Designing a nanobody against a Lysinibacillus sphaericus DUF2577 protein

This site on the DUF2577 domain-containing protein of Lysinibacillus sphaericus poses a mixed chemical problem. It is built largely from loops, where greasy side chains lie among charged groups and exposed backbone. A binder must cover the nonpolar surface without leaving buried polar groups short of partners.

Target sequence: MEDILKEIQKLVMGVLNAQKLTTVAYGTVLCISPLEVQLDQMLTLKEAQLKLTRAVMDHEVEMSLDGGAKQKYKVHNGLIIGDKVTMIRVHGGQQYLIIDKEVV

Starting nanobody (VHH): EVQLAESGGGLVEPGGSLRLSCAASGRTISNYFLGWGRQAPGKQRELVATINSNGRTGYVDSVKGRFTISRDNAKNTVYLQMNSLKPEDTAVYYCNARPGDSWSPSGISWGQGTQVTVSS

The predicted pose of the binder on its target:
């Protein structure tokens, strides 16, 4: 009885892992043109598998104080080699969304 | 579209130095990430160095400490200072540019390349 339950648990865990469910992943930027991110010694993500958020790109923001005029500011958040990034693996494992990076 | 033109390549002995220049036209480069790649015969193009829009730099390990990338936004130009050159640095060197605020494979511009040959 207990051996059958362990075998069922192993099967279920194997199926769940094969689905490549959504999870948080961490990586290091290896290259910028094209973008490549290393997850571990055996896995490097290529640019086609990566989507960037505004948080890790250069972008403009408009800011104002109450009653003040809007001003445009450039945020220089683009990635460079060696940046450590936080990502979300999209279900199926074909895409990773880069959502943030370590501040240095 | 930004257009890129490299210069400064040539023949140099091991241990020597070269300075590559890449002049950009069509767009100002101030908001671009710039870089240098190289391609040796029979090999894929590989990254050498990058410099982002605020001056942060990155290098591959094989050139770290020997190569220095820099940019001059007023002259619309990026440079690669190559010191302590080795025969394995022999390649065609290409500069590249991509906008810091838009990331797609089709958004990377490459120059025509300049030949660097390191041999005795």
């Amino acid at each position: 009885m207990e051996d059958i339950l362990k075998e069922i648990q192993k099967l279920v865990m194997g199926v769940l892992n094969a689905q490549k469910l959504t999870t948080v992943a961490y990586g290091t930027v290896l290259c910028i043109s094209p973008l490549e991110v290393q997850l571990d010694q055996m896995l490097t993500l290529k640019e086609a598998q990566l989507k960037l958020t505004r948080a890790v790109m250069d972008h403009e923001v408009e800011m104002s104080l109450d009653g003040g005029a809007k001003q445009k500011y450039k945020v220089h958040n683009g990635l460079i080699i060696g940046d450590k990034v936080t990502m979300i693996r999209v279900h199926g494992g074909q895409q990773y969304l880069i959502i943030d990076k370590e501040v240095v | 579209e930004v257009q890129l033109a490299e210069s400064g390549g040539g023949l140099v002995e091991p241990g020597g130095s070269l300075r590559l220049s890449c002049a950009a036209s069509g767009r100002t480069i101030s908001n671009y990430f710039l870089g240098w790649g190289r391609q040796a015969p029979g090999k894929q193009r590989e990254l050498v160095a990058t410099i982002n829009s605020n001056g942060r730099t990155g290098y591959v390990d094989s050139v770290k400490g020997r190569f220095t990338i820099s940019r001059d936004n007023a002259k619309n130009t990026v440079y690669l200072q190559m010191n302590s050159l080795k025969p394995e640095d022999t390649a065609v060197y290409y500069c590249n540019a991509r906008p810091g605020d838009s990331w797609s494979p089709s958004g990377i511009s490459w120059g025509q390349g300049t030949q660097v040959t390191v041999s005795s």

All structures and binding effects here are computed rather than measured. Residues are numbered sequentially along each chain, not by an antibody scheme. Each candidate makes its mutations in the incumbent, the best nanobody so far.

1. Problem: Is binding lower or higher after N54G and W103Y? Solution: Higher, by prediction, and this candidate becomes the incumbent. In CDR2, Gly54 gives up most of the packing that Asn54 makes on target His76. In CDR3, Tyr103 keeps tryptophan's contacts with target Leu35, Leu52 and Met57, but not Ile32. Binder Asn52 gains a hydrogen bond to the target's Gly78 backbone and meets Ile80. Glycine may let the loop resettle, but this candidate cannot separate the two mutations.

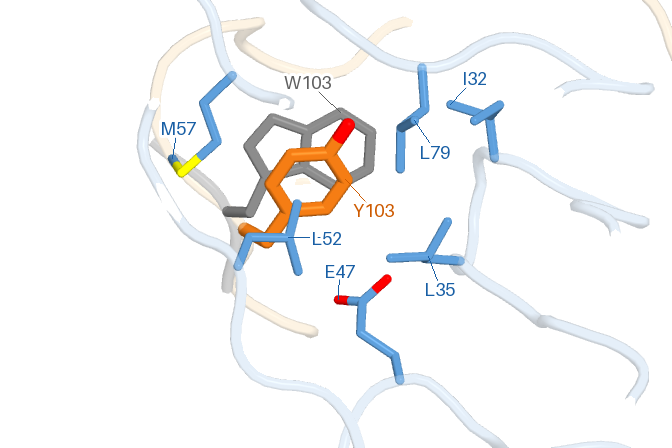
W103Y is shown among target Ile32, Leu35, Leu52 and Met57, with the old side chain gray, the new one orange and target residues blue. These views use one predicted model apiece and draw its polar contacts as dashes; the text counts only contacts that most of the models share.

2. Problem: If we make N96D, do we lose affinity? Solution: Yes, predicted affinity falls sharply. Asn96 in CDR3 only grazes target Ser33, yet the aspartate variant has no reliably modelled complex. The two side chains are similar in shape, so the cost may come from partly burying a negative charge.

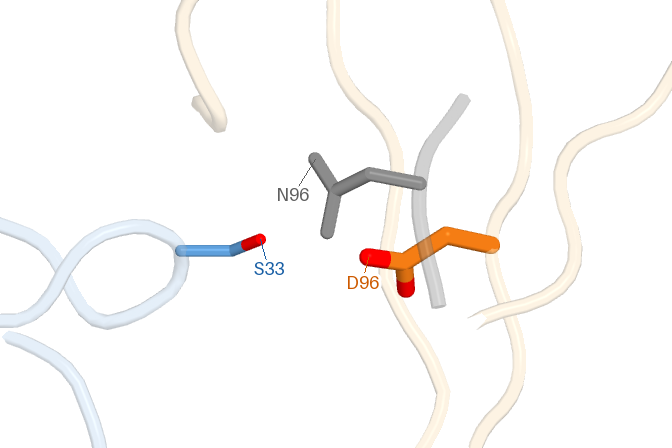
N96D is shown beside target Ser33.

3. Problem: Does the T57A variant lose affinity for the target? Solution: No, it is predicted to gain affinity, and Ala57 is carried forward. Either side chain at this CDR2 position merely brushes target Ile80, while binder Tyr103 loses its contact with target Met57. These contacts do not explain the gain.

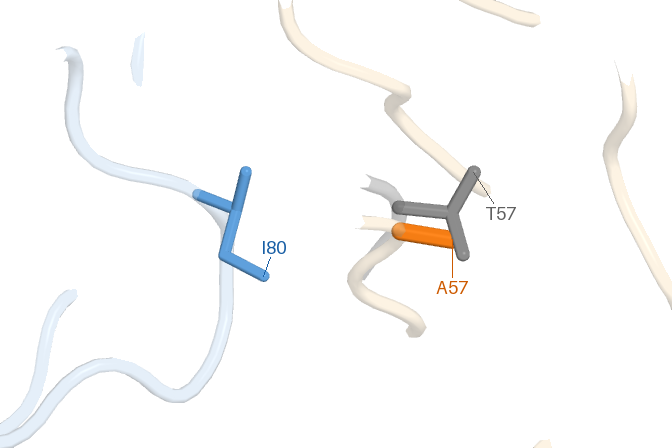
T57A is shown beside target Ile80.

4. Problem: Is Y103I something I'd regret ordering, binding-wise? Solution: Probably; modelled binding gets far worse. In the incumbent, Tyr103 nestles among target Ile32, Leu35, Leu52 and Leu79 and hydrogen-bonds to the backbone of Val56 and Leu79. Isoleucine yields no dependable pose. Although hydrophobic, it probably lacks the reach and broad ring needed to fill this pocket.

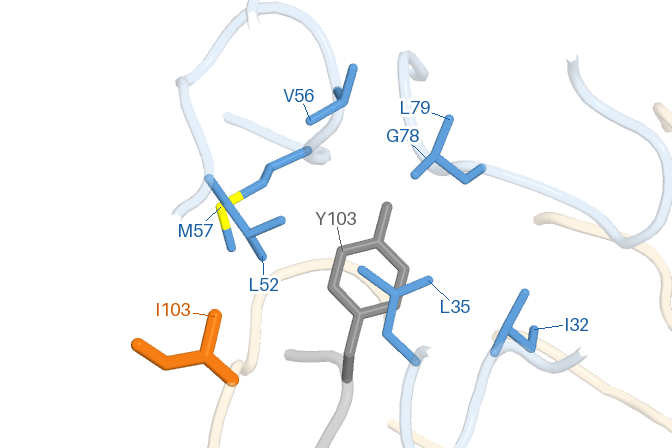
Y103I is laid onto the incumbent's pose, among target Ile32, Leu35, Leu52, Val56 and Leu79.

5. Problem: Does Y59F reduce the binder's affinity? Solution: No, computed affinity stays about the same, and the incumbent keeps Tyr59. Both rings sit at the fringe of target Ile81, so this CDR2 hydroxyl seems dispensable. Binder Phe33 loses its packing against target Asp58 at no evident cost.

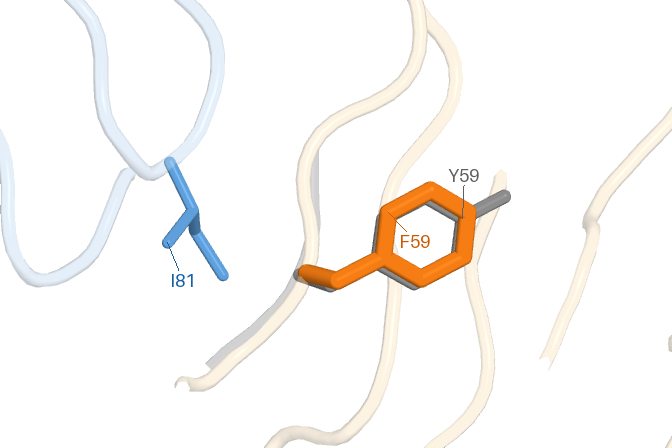
Y59F is shown beside target Ile81.

6. Problem: Is binding lower or higher after G58T? Solution: Much lower, in the prediction. Gly58 in CDR2 lightly touches target Ile80 and Ile81, and with threonine the binder cannot be placed with confidence. There may be no room for a branched side chain, or the backbone may need glycine's flexibility.

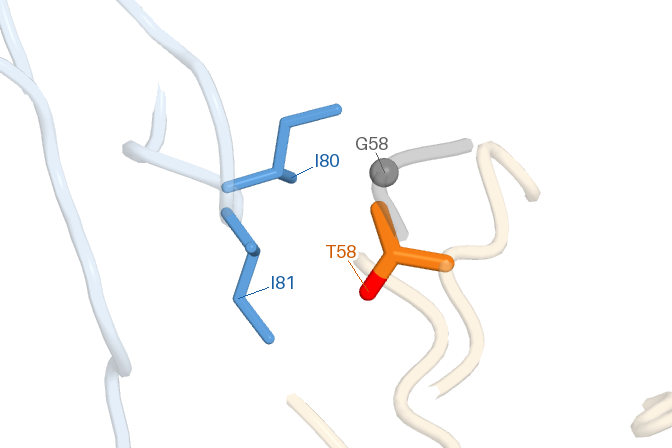
G58T is shown with target Ile80 and Ile81.

7. Problem: If we make Y103W, do we lose affinity? Solution: Yes, predicted affinity falls, so tyrosine stays. Tryptophan still covers target Ile32, Leu35 and Leu52, but trades Leu79 for Met57 and loses the hydrogen bonds to the Val56 and Leu79 backbone. Gains elsewhere do not compensate: binder Asn31 hydrogen-bonds to target Lys74, and binder Arg98 engages the target's Ile32 backbone and Glu47. This reversal suggests that tyrosine fits the pocket better and contributes to the first candidate's gain.

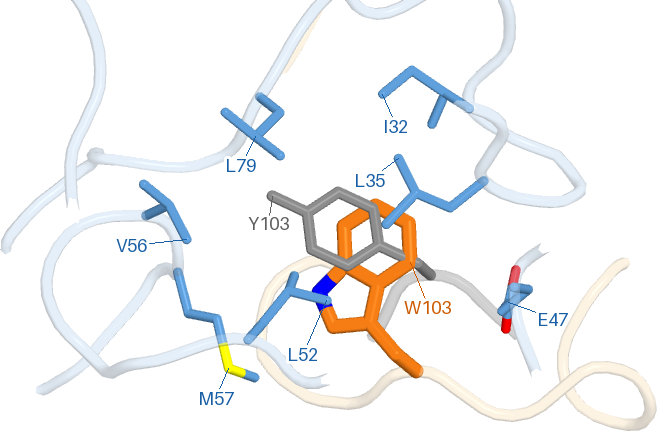
Y103W is shown among target Ile32, Leu35, Leu52, Val56, Met57 and Leu79.

8. Problem: Does the variant with T50L and R98W lose affinity? Solution: Yes, a large loss is predicted, with no convincing complex. In the incumbent, Thr50 in CDR2 rests on target Ile81, and Arg98 in CDR3 skims target Ile32 and Ser33. Both mutations replace polar groups with nonpolar bulk and could crowd the interface, but either might be responsible.

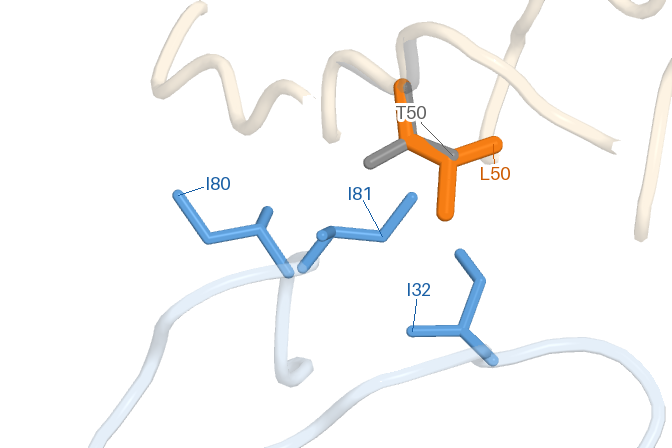
T50L is laid onto the incumbent's pose, near target Ile32, Ile80 and Ile81.

9. Problem: Would I regret ordering G58E with Y103P? Solution: Probably; binding is expected to be far worse, and the pose becomes uncertain. Glutamate puts a charge where glycine borders target Ile80 and Ile81. Proline removes tyrosine's pocket packing and hydrogen bonds while constraining CDR3. Either mutation could plausibly account for the loss.

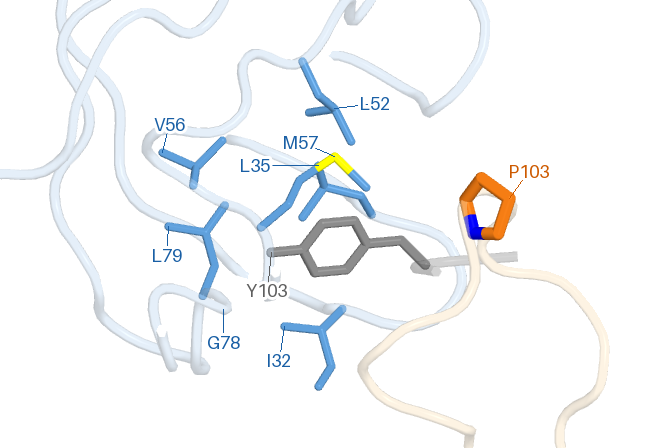
Y103P is laid onto the incumbent's pose, among target Ile32, Leu35, Leu52, Val56 and Leu79.

10. Problem: Do T50K and G54H reduce the binder's affinity? Solution: Yes, they greatly reduce predicted affinity, and no trustworthy pose emerges. Lysine brings a long, charged chain to threonine's seat on target Ile81, a likely mismatch. Histidine adds a ring where glycine scarcely meets target His76. Their separate effects are unknown.

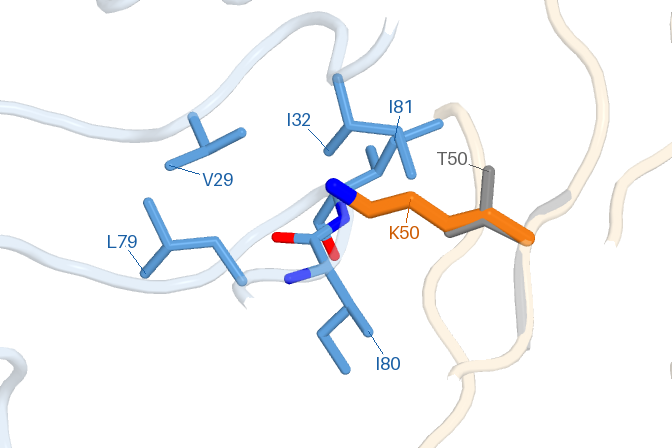
T50K is laid onto the incumbent's pose, near target Ile32, Leu79, Ile80 and Ile81.

11. Problem: Is binding lower or higher after I108A? Solution: Neither; it is modelled as essentially the same, and the incumbent stands. Ile108 in CDR3 leans on target Ser33, which alanine hardly reaches. The binder's framework Leu47 also loses contact with target Cys31. Neither contact appears to carry much weight.

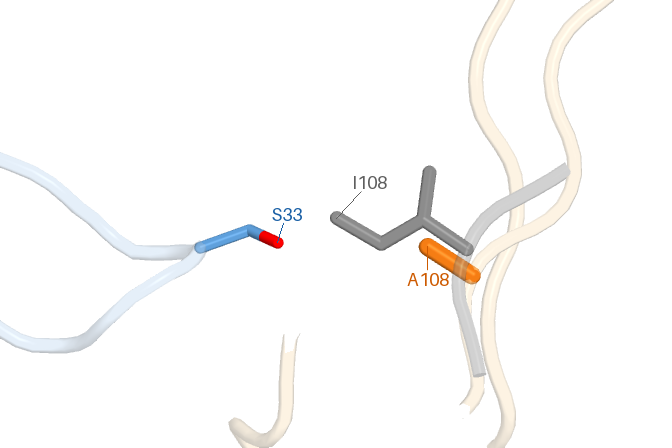
I108A is shown beside target Ser33.

12. Problem: If we make R56K, do we lose affinity? Solution: Yes, computed affinity falls, and Arg56 stays in CDR2. Lysine preserves the packing on target Ile80 and the salt bridge with Asp83. It no longer lies against the like-charged target Lys101, and binder Pro105 gains contact with target Ser33. Positive charge alone therefore seems insufficient, and arginine's broad, flat guanidinium group may pack or hydrogen-bond better here.

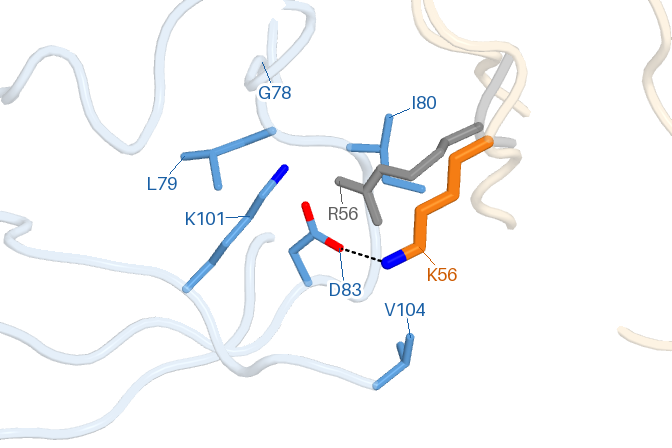
R56K is shown with target Ile80, Asp83 and Lys101.

13. Problem: Does the Y103L variant lose affinity? Solution: Yes, predicted affinity drops steeply, leaving no reliable pose. Leucine can reproduce neither tyrosine's flat face against target Leu35 and Leu52 nor its bonds to the target backbone. Together with Y103I and the milder loss for tryptophan, this points to a preference for an aromatic ring.

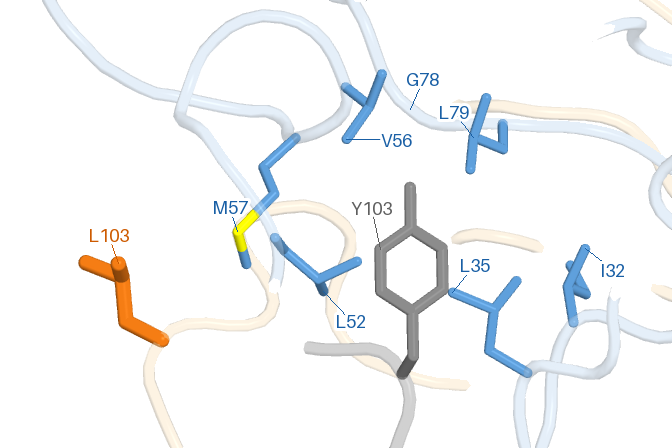
Y103L is laid onto the incumbent's pose, among target Ile32, Leu35, Leu52, Val56 and Leu79.

14. Problem: Is N52G with R56G something I'd regret ordering? Solution: Probably; predicted binding is much worse, and the complex cannot be modelled confidently. Binder Asn52 hydrogen-bonds to the target's Gly78 backbone, binder Arg56 pairs with target Asp83, and both press on target Ile80. Glycines remove these side chains and may also loosen CDR2, though the blame cannot be apportioned.

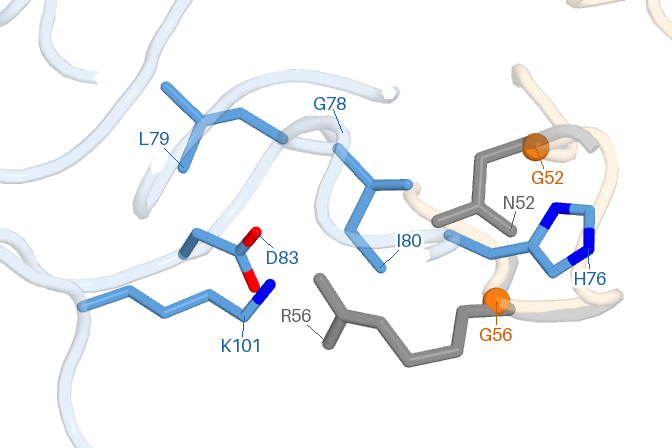
N52G and R56G are laid onto the incumbent's pose, near target Gly78, Ile80, Asp83 and Lys101.

15. Problem: Do A57F and R98K reduce the binder's affinity? Solution: Yes, the computed reduction is large, with no credible pose. In the incumbent, Ala57 makes only glancing contact with target Ile80, as does Arg98 with target Ile32 and Ser33, which explains little. The added ring or the lost guanidinium could be at fault.

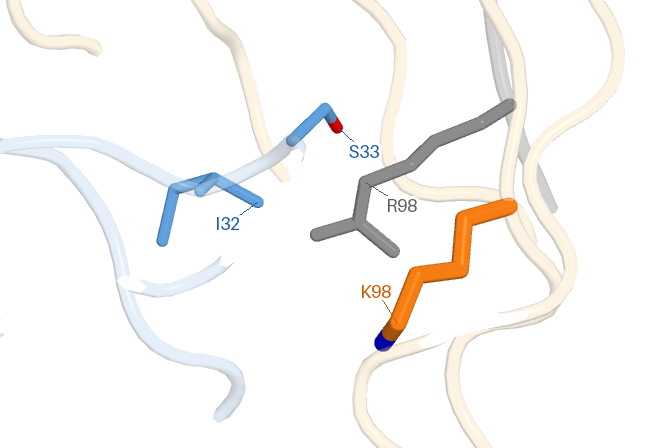
R98K is shown with target Ile32 and Ser33.

16. Problem: Is binding lower or higher after I108V? Solution: Neither; predicted binding is about level, and Ile108 remains. The shorter valine gives up most of the contact with target Ser33. As with alanine, this suggests a position that tolerates trimming.

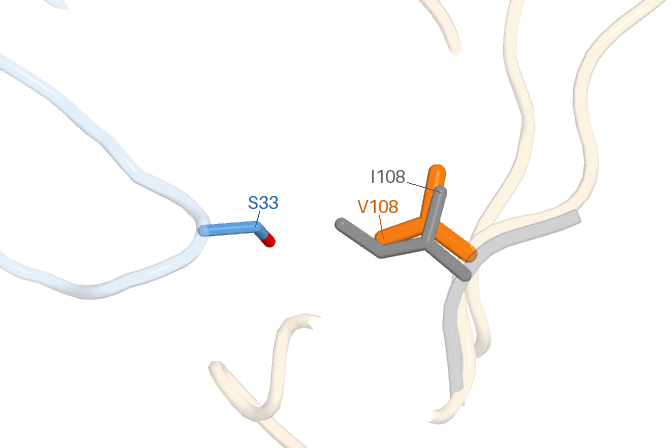
I108V is shown beside target Ser33.

17. Problem: If we make G58V, do we lose affinity? Solution: Yes, modelled affinity falls a long way, and the binder finds no assured position. Valine might seem a good match for target Ile80 and Ile81, which glycine only just reaches. Yet it fares as poorly as threonine, implying a problem of space or backbone shape more than polarity.

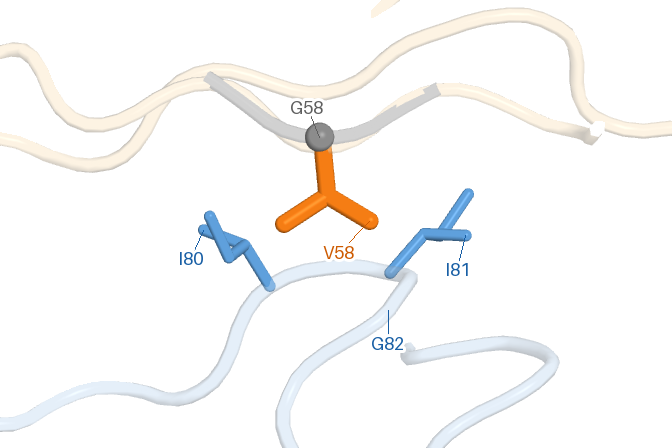
G58V is laid onto the incumbent's pose, near target Ile80, Ile81 and Gly82.

18. Problem: Does the F33I variant lose affinity? Solution: No, it makes a large predicted gain and becomes the incumbent. In CDR1, Phe33 lies against target Asp58 and Gly78, whereas Ile33 meets target Ile32 and Gly78, exchanging a charged neighbor for a hydrophobic one. Binder Leu47 also reaches target Ile32, and hydrogen bonds form from binder Asn31 to target Lys74 and from binder Thr50 to the target's Ile81 backbone. Binder Tyr103 loses its contact with target Ile32 and its backbone hydrogen bonds, so the smaller side chain may help by reseating the whole interface.

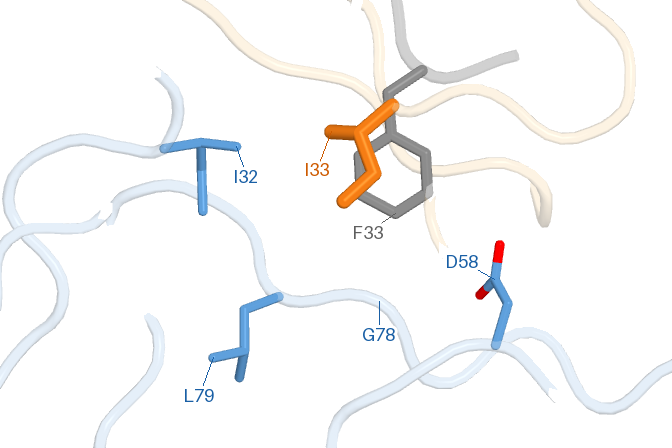
F33I is shown with target Ile32, Asp58, Gly78 and Leu79.

The best design overall carries F33I, N54G, T57A and W103Y. It has a confidently modelled interface and is predicted to bind far better than the starting nanobody.

Final sequence: EVQLAESGGGLVEPGGSLRLSCAASGRTISNYILGWGRQAPGKQRELVATINSGGRAGYVDSVKGRFTISRDNAKNTVYLQMNSLKPEDTAVYYCNARPGDSYSPSGISWGQGTQVTVSS

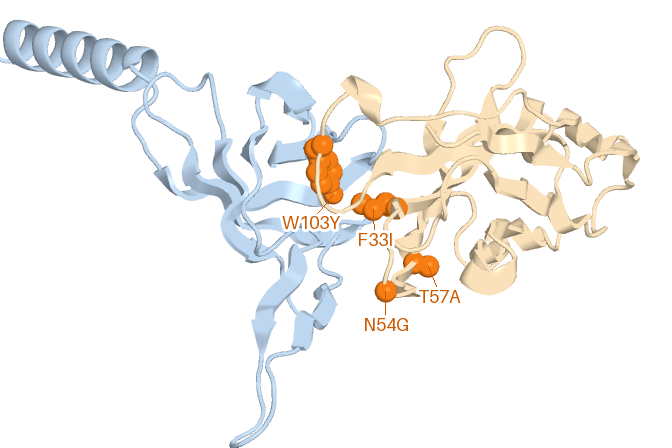
The final complex is shown with the target pale blue, the binder pale orange and the side chains that differ from the start as orange spheres.

What does this target want from a binder? The predictions favor an aromatic ring at binder position 103, tyrosine ahead of tryptophan, against target Leu35, Leu52 and Met57. Its hydrogen bonds come and go, so fit probably matters more. They also favor isoleucine over phenylalanine at binder position 33, against target Ile32.

Along the target's stretch from Gly78 to Asp83, the favored binder residues both pack and make polar bonds: Thr50, Asn52 and Arg56, although only arginine is tested alone. Small residues suit the nearby binder positions, with alanine at 57, glycine at 58 and possibly glycine at 54. The final model also has neutral Asn96 bonding to target Ser33 and Arg98 pairing with target Glu47, while binder positions 59 and 108 tolerate trimming.

The predictions argue against aliphatic residues at 103, branched side chains at 58, aspartate at 96 and lysine at 56. Larger residues at 50 and replacements for Arg98 also look risky, though that evidence comes only from paired mutations.